The target is a response regulatory domain-containing protein from an unclassified Phenylobacterium.

Target sequence: MVSSRRLEGKRILIVEDRYLLACDIAREVEALGGEVVGPFRSASQVLEKDNAFDVDLALLDIHLEGEFVYPIAEKLMQIGAPFIFLSGYELEELPEVWRDRMILAKPLTNRALTEALDRLDI

Starting binder: SEELERDMDDYIEYLKRKMIQEGKERAIEEFEELAEGVKEVMLEEFEEFKEEVEGLDEEEREEEEEDFRFALLMEFRKILRAALRRFAKAN

Every structure and every effect on binding described here is computed rather than measured, and reflects how a predictive model judges the interface.

The first mutant is L15V, in the binder's helix 1, where Leu15 only grazes the target's Asp24. With valine in place, the target is predicted to be engaged far worse than by the baseline, the best design so far. The model finds no reliable binding pose. So slight a contact cannot explain that; perhaps the β-branched valine suits the helix poorly.

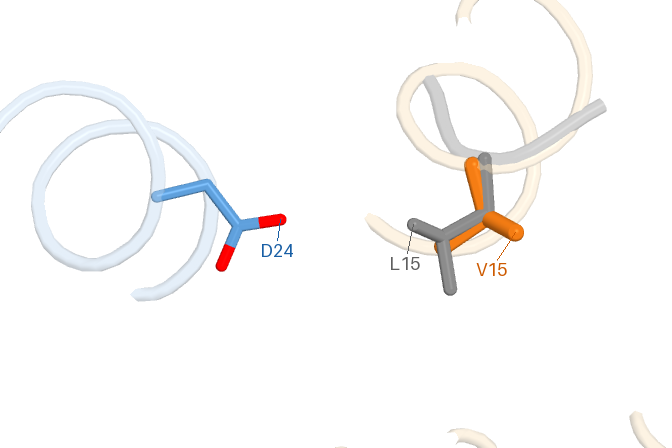
L15V laid onto the baseline pose near target Asp24, with the old side chain gray, the new one orange and target residues blue. These views use one predicted model apiece and draw its polar contacts as dashes; the text goes by what most predictions agree on, which may be fewer bonds.

Next come Y11L, E13W, F70D and L73V together. The binder's Tyr11 lies against target Leu20 and hydrogen-bonds to Asp24, while Glu13, Phe70 and Leu73 touch the target's Tyr89, Tyr19 and Leu20, respectively. Predicted binding drops sharply. No dependable pose remains, and the loss cannot be assigned to any one substitution.

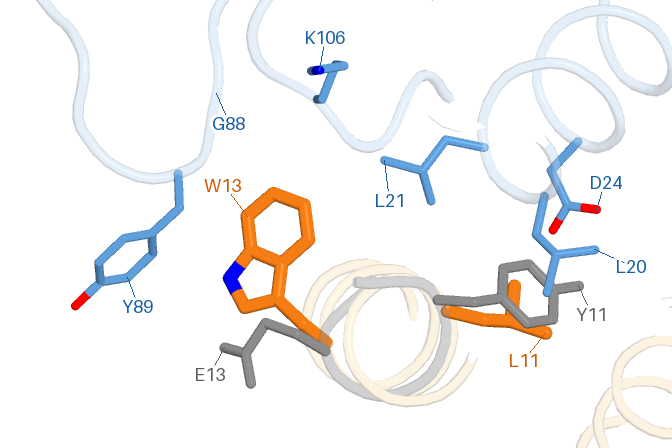
Y11L and E13W with target Leu20, Asp24 and Tyr89.

R77H changes a helix 3 arginine that lies along target Leu20 and Cys23, forms a salt bridge with Asp24 and sits near the like-charged Arg27. The computed effect is about neutral, and the baseline stays. Histidine keeps the Leu20 and Cys23 contacts but loses the salt bridge. Meanwhile, binder Lys18 pairs with Asp24, and binder Tyr14 reaches target Lys106 and the Leu108 backbone, which may compensate.

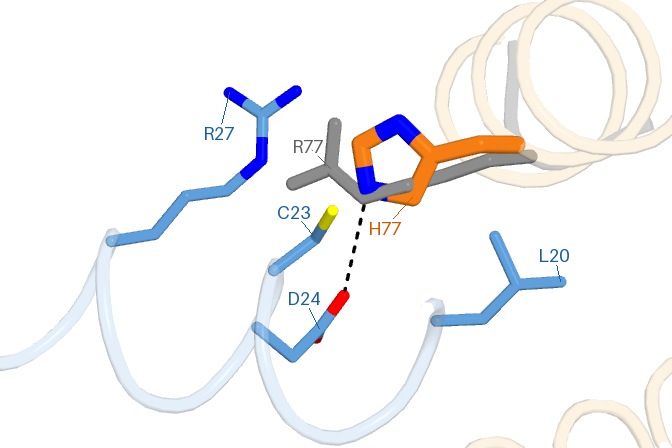
R77H with target Leu20, Cys23, Asp24 and Arg27.

Another mutant combines Y14S, K18L, F70Y and R81Q. Binder Tyr14 nestles among target Leu21, Asp24, Tyr89 and Pro107, and Phe70 meets target Tyr19. The binder's Lys18 and Arg81 form salt bridges to Glu28 and Asp24, respectively. The set appears severely detrimental to modelled binding. The binder cannot be placed reliably, plausibly because it loses a central ring and charge pairing at once.

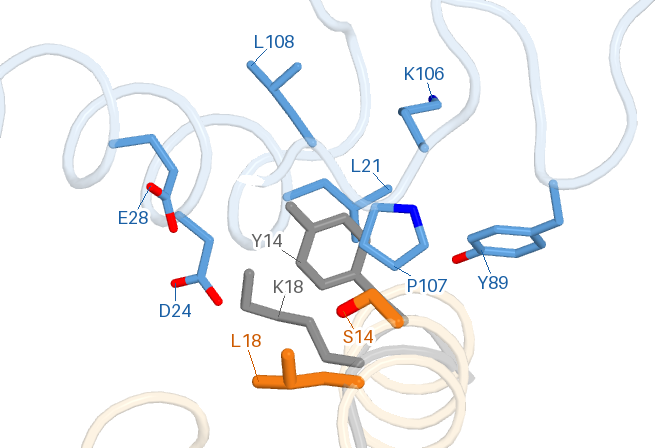
Y14S and K18L laid onto the baseline pose, with target Leu21, Glu28, Tyr89 and Pro107.

D10S replaces the helix 1 aspartate that pairs with target Arg18. Against the baseline, this mutant is predicted to bind much more weakly. Its pose is uncertain, which suggests that the salt bridge helps position the helix and that a short, neutral hydroxyl cannot stand in for it.

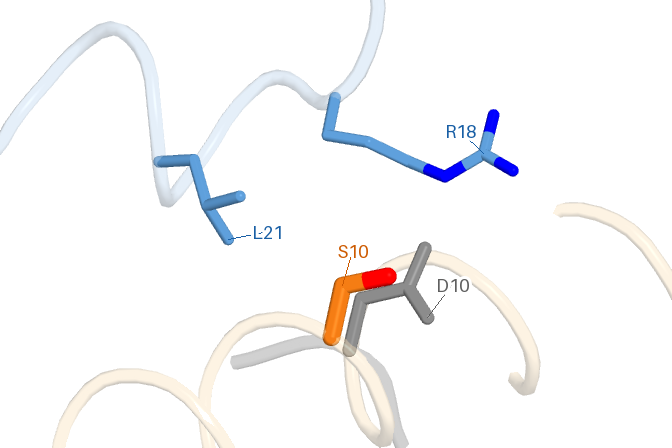
D10S laid onto the baseline pose, with target Arg18 and Leu21.

Y11M, E13R, K18L and R81W are tried together. On the binder, Tyr11 and Arg81 both engage target Asp24, Glu13 touches Tyr89, and Lys18 meets Glu28 and Pro107. With these in place, modelled engagement is far poorer. No convincing complex forms. Stripping partners from the target's acidic Asp24 and Glu28 is a plausible cause, though no substitution is isolated.

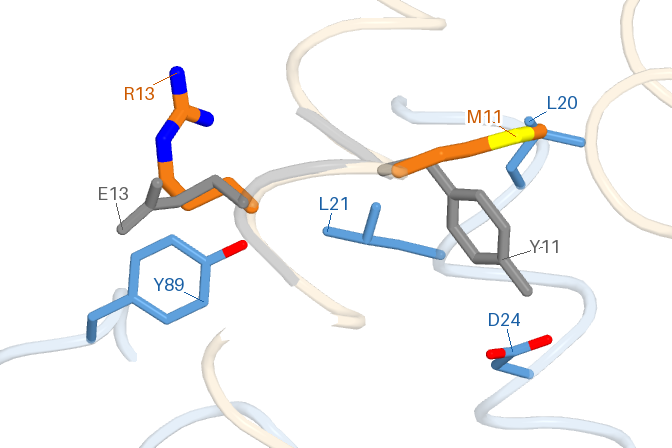
Y11M and E13R laid onto the baseline pose, with target Leu20, Asp24 and Tyr89.

The next mutant carries K18M, E30K, R77F and R86E. Binder Lys18 and Arg77 pair with target Glu28 and Asp24, while Glu30 and Arg86 make no lasting target contact. Binding falls steeply, per the model. There is no trustworthy pose; again the acidic patch loses positive partners, although the distant charge reversals could also matter.

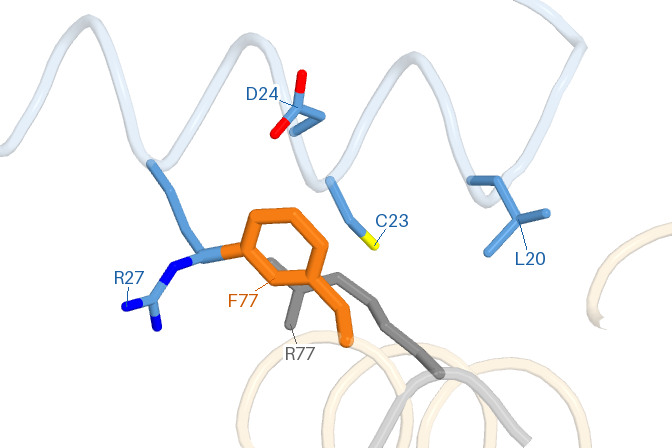
R77F with target Leu20, Cys23, Asp24 and Arg27.

F70L alters the helix 3 ring that rests on target Tyr19. The predicted effect is essentially neutral, so the baseline keeps phenylalanine. Leucine touches Tyr19 too, suggesting that this contact does not require an aromatic ring.

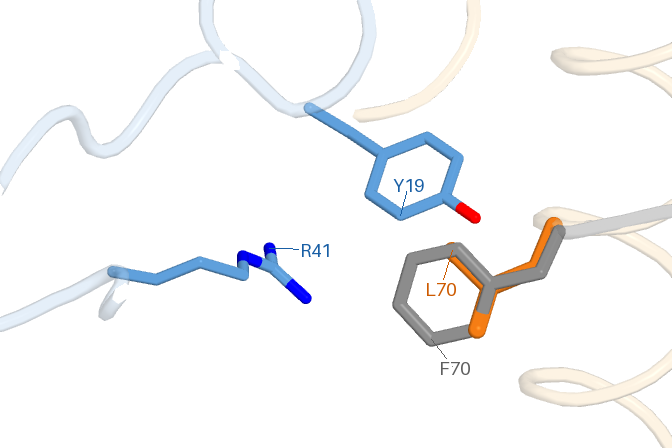
F70L with target Tyr19 and Arg41.

R6W takes out a helix 1 arginine that forms a salt bridge with target Glu65 and lies against Arg18 despite their like charges. It appears strongly detrimental in the prediction. The model settles on no pose, so the Glu65 pairing probably outweighs any repulsion, or tryptophan is too bulky here.

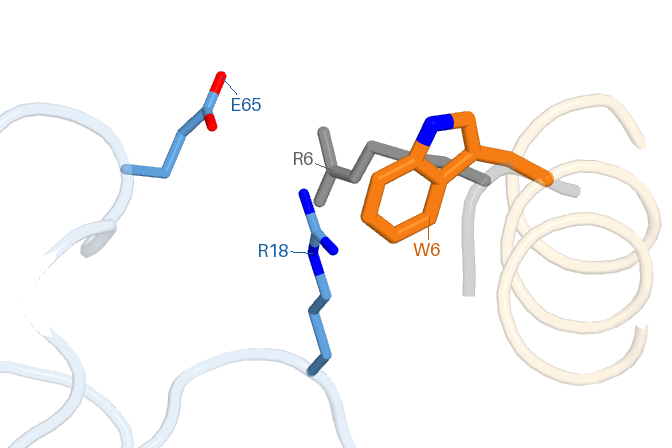
R6W with target Arg18 and Glu65.

R81S shortens a similarly placed arginine in helix 3, which pairs with target Asp24 and lies against Arg27. Compared with the baseline, the mutant is expected to bind more weakly. Serine makes no lasting target contact, so the arginine's reach and charge seem worth having even beside another positive residue.

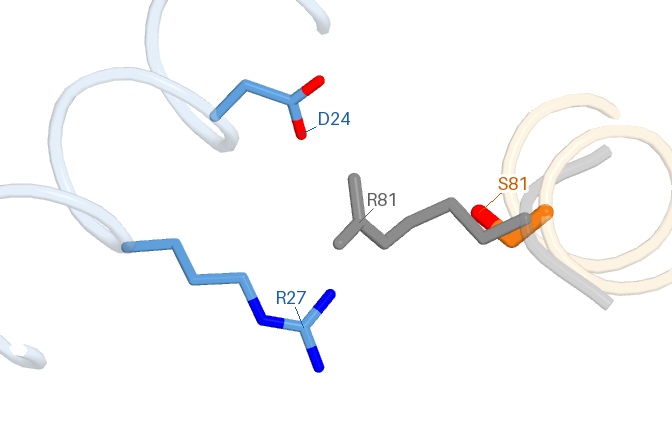
R81S with target Asp24 and Arg27.

Y14F removes only the hydroxyl from the binder tyrosine set among target Leu21, Asp24, Tyr89 and Pro107. With phenylalanine there, the target is predicted to be engaged far worse. No reliable pose survives. The baseline's contacts do not explain this, but the hydroxyl's bond to the target's Leu108 backbone in the R77H mutant, if that is the group involved, would point to a polar role.

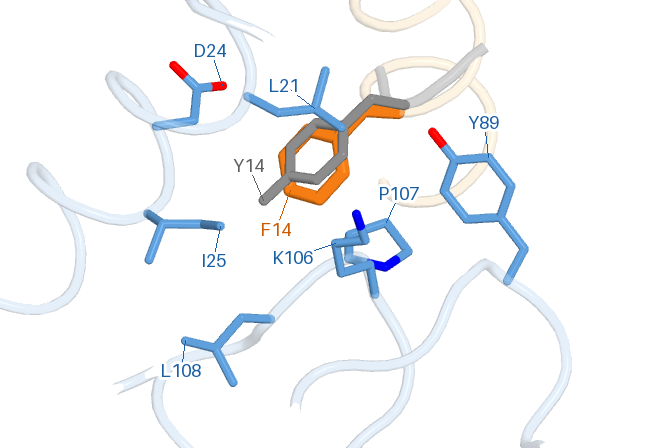
Y14F laid onto the baseline pose, with target Tyr89, Pro107 and Leu108.

R77Y returns to the binder arginine that spans target Leu20, Cys23 and Asp24 near Arg27. Predicted binding rises, and this mutant becomes the baseline. Tyrosine lies against Leu20, Cys23 and Asp24 and hydrogen-bonds to the Cys23 backbone. Binder Lys18 takes up the Asp24 salt bridge, and Tyr14 gains target Lys106 and the Leu108 backbone. Histidine brought the same rearrangement without a gain, so the larger ring's fit against the target helix probably makes the difference.

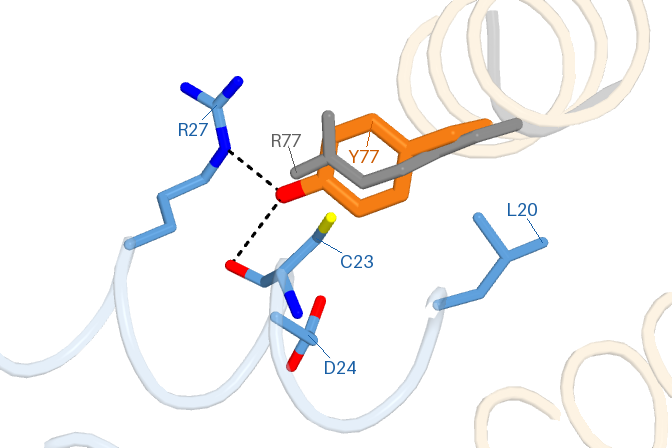
R77Y with target Leu20, Cys23, Asp24 and Arg27.

Q21L changes a helix 1 glutamine that, in this baseline, touches target Pro107. The computed effect is favorable, and the substitution is carried forward. Leucine covers both Pro107 and Thr109, and binder Lys18 gains a hydrogen bond to the target's Leu108 backbone. A nonpolar side chain likely suits the proline ring and threonine methyl, helping the helix settle against this loop.

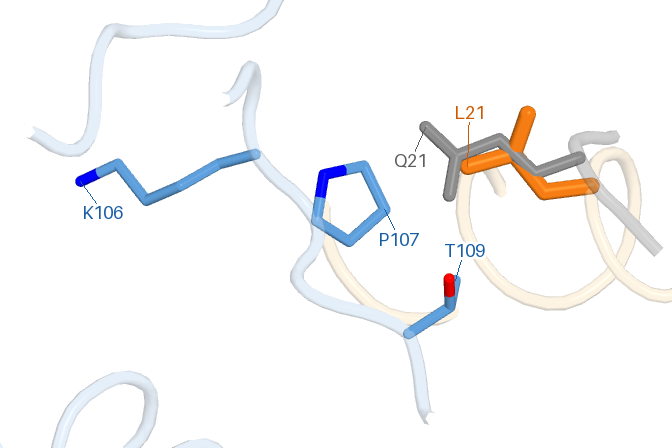
Q21L with target Lys106, Pro107 and Thr109.

Y14F, R17E, L73A and Y77Q follow as a group. Binder Tyr14 and Arg17 both touch target Tyr89 and Pro107, with Tyr14 also bonded to the Leu108 backbone; binder Leu73 and Tyr77 cover target Leu20 and its neighbors. The combination appears highly detrimental to predicted binding. The complex is no longer modelled reliably. Y14F did as much by itself earlier, so little can be said about the others.

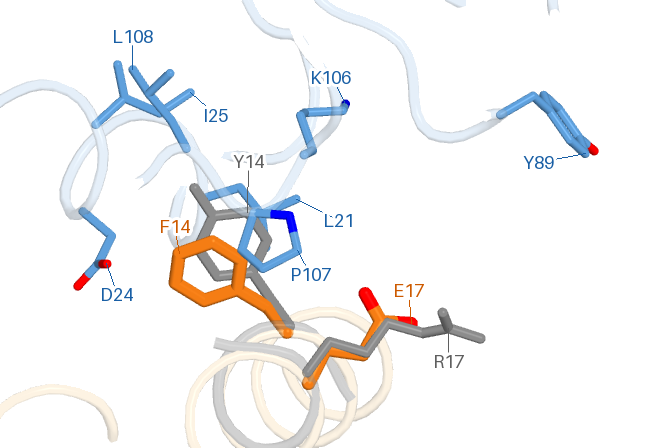
Y14F and R17E with target Tyr89, Pro107 and Leu108.

Y77R puts arginine back where the binder's tyrosine lies on target Leu20, Cys23 and Asp24. Set against the baseline, the mutant is predicted to bind more weakly. Arginine regains its Asp24 salt bridge, but binder Lys18 loses its own, along with its hold on target Leu108 and Thr109. The two basic residues seem to compete for Asp24, with lysine the more useful partner.

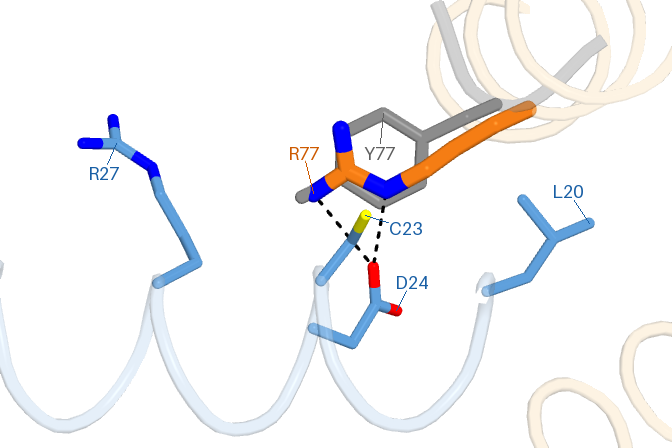
Y77R with target Leu20, Cys23, Asp24 and Arg27.

The next mutant has D7E, Y14S, L21H and R81I. Binder Asp7 brushes target Arg18 and Leu20, and Tyr14 reaches from target Leu21 to the loop around Pro107. The binder's Leu21 covers Pro107 and Thr109, and its Arg81 pairs with Asp24. With these substitutions, computed engagement is much worse. No pose holds up, consistent with the earlier sensitivity of positions 14 and 81, though the blame cannot be divided.

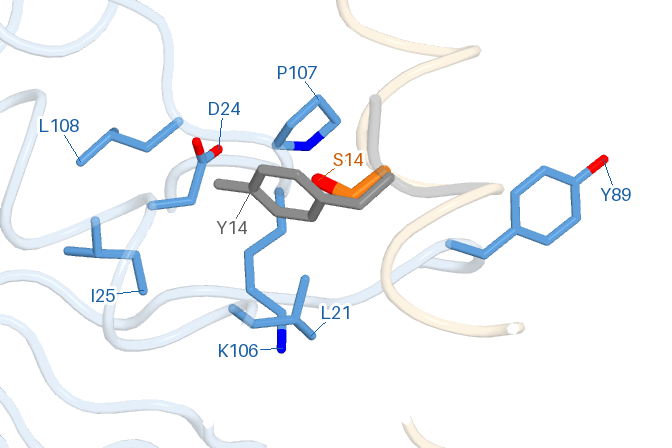
Y14S with target Leu21, Tyr89, Pro107 and Leu108.

M8L, R26K, F70Y and M74D come together. Binder Met8 and Arg26 have no lasting target contact, while Phe70 and Met74 both rest on target Tyr19. Binding rises, per the model, and all four enter the baseline. Binder Tyr70 keeps the Tyr19 contact and hydrogen-bonds to target Arg41, and Asp74 hydrogen-bonds to Tyr19. Leu8 skims target Leu20, and Lys26 stays clear. The new polar contacts are the likeliest explanation, but no substitution here is tested alone.

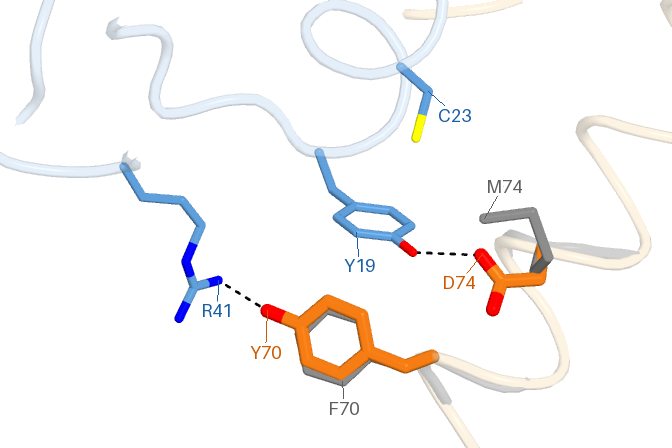
F70Y and M74D with target Tyr19, Cys23 and Arg41.

Y77M swaps the binder ring lying on target Leu20, Cys23 and Asp24 for a flexible chain. The predicted effect is unfavorable. Methionine keeps Leu20 and Cys23 but misses Asp24, whose hydrogen bond shifts from binder Tyr11 to Tyr14. Hydrophobicity alone seems insufficient, and tyrosine's broad, rigid shape probably matters.

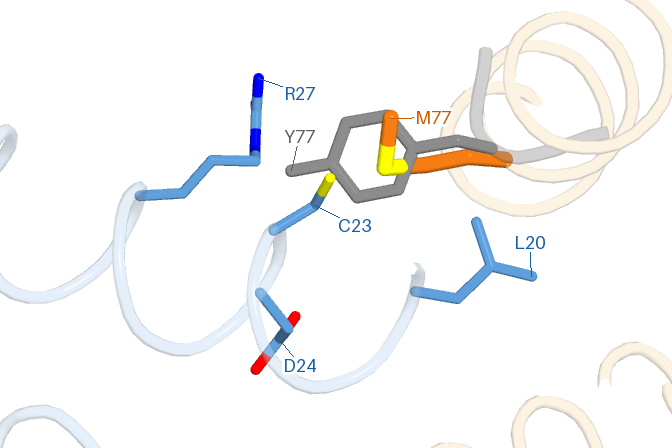
Y77M with target Leu20, Cys23, Asp24 and Arg27.

Y11F removes the hydroxyl from the binder tyrosine that touches target Leu20 and hydrogen-bonds to Asp24. It appears inconsequential for modelled binding, and the baseline is unchanged. Phenylalanine keeps only Leu20. The lost bond is probably dispensable because binder Lys18 and Arg81 already serve Asp24.

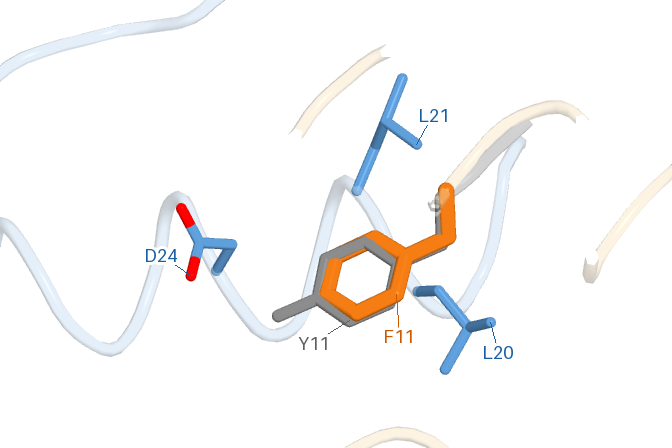
Y11F with target Leu20, Leu21 and Asp24.

The best design overall carries M8L, Q21L, R26K, F70Y, M74D and R77Y. It is predicted to bind far better than the starting binder, with a confidently modelled interface.

Final binder: SEELERDLDDYIEYLKRKMILEGKEKAIEEFEELAEGVKEVMLEEFEEFKEEVEGLDEEEREEEEEDFRYALLDEFYKILRAALRRFAKAN

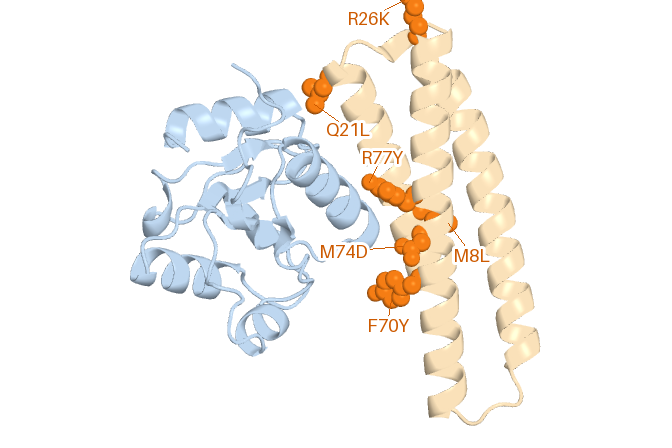
The final complex, with the target pale blue, the binder pale orange and the side chains that differ from the start as orange spheres.

For this target, the predictions favor a helix 1 that keeps Arg6 opposite target Glu65, Asp10 opposite target Arg18, and tyrosine at position 14, hydroxyl included, between target Leu21, Tyr89 and the Pro107 loop. Leucine is preferred at binder position 21, over Pro107 and Thr109, while either tyrosine or phenylalanine at position 11 serves against target Leu20. The acidic Asp24 and Glu28 are met by the binder's long, basic Lys18, with Arg81 also pairing with Asp24.

In helix 3, the predictions favor tyrosine at position 77, lying along target Leu20, Cys23 and Asp24, over arginine or methionine. Tyr70 and Asp74 offer hydrogen bonds to the target's Arg41 and Tyr19, though they are supported only as part of a group. The changes to avoid are removing the salt bridges at binder positions 6, 10 and 81, altering Tyr14, and putting valine in place of Leu15, which matters despite hardly meeting the target.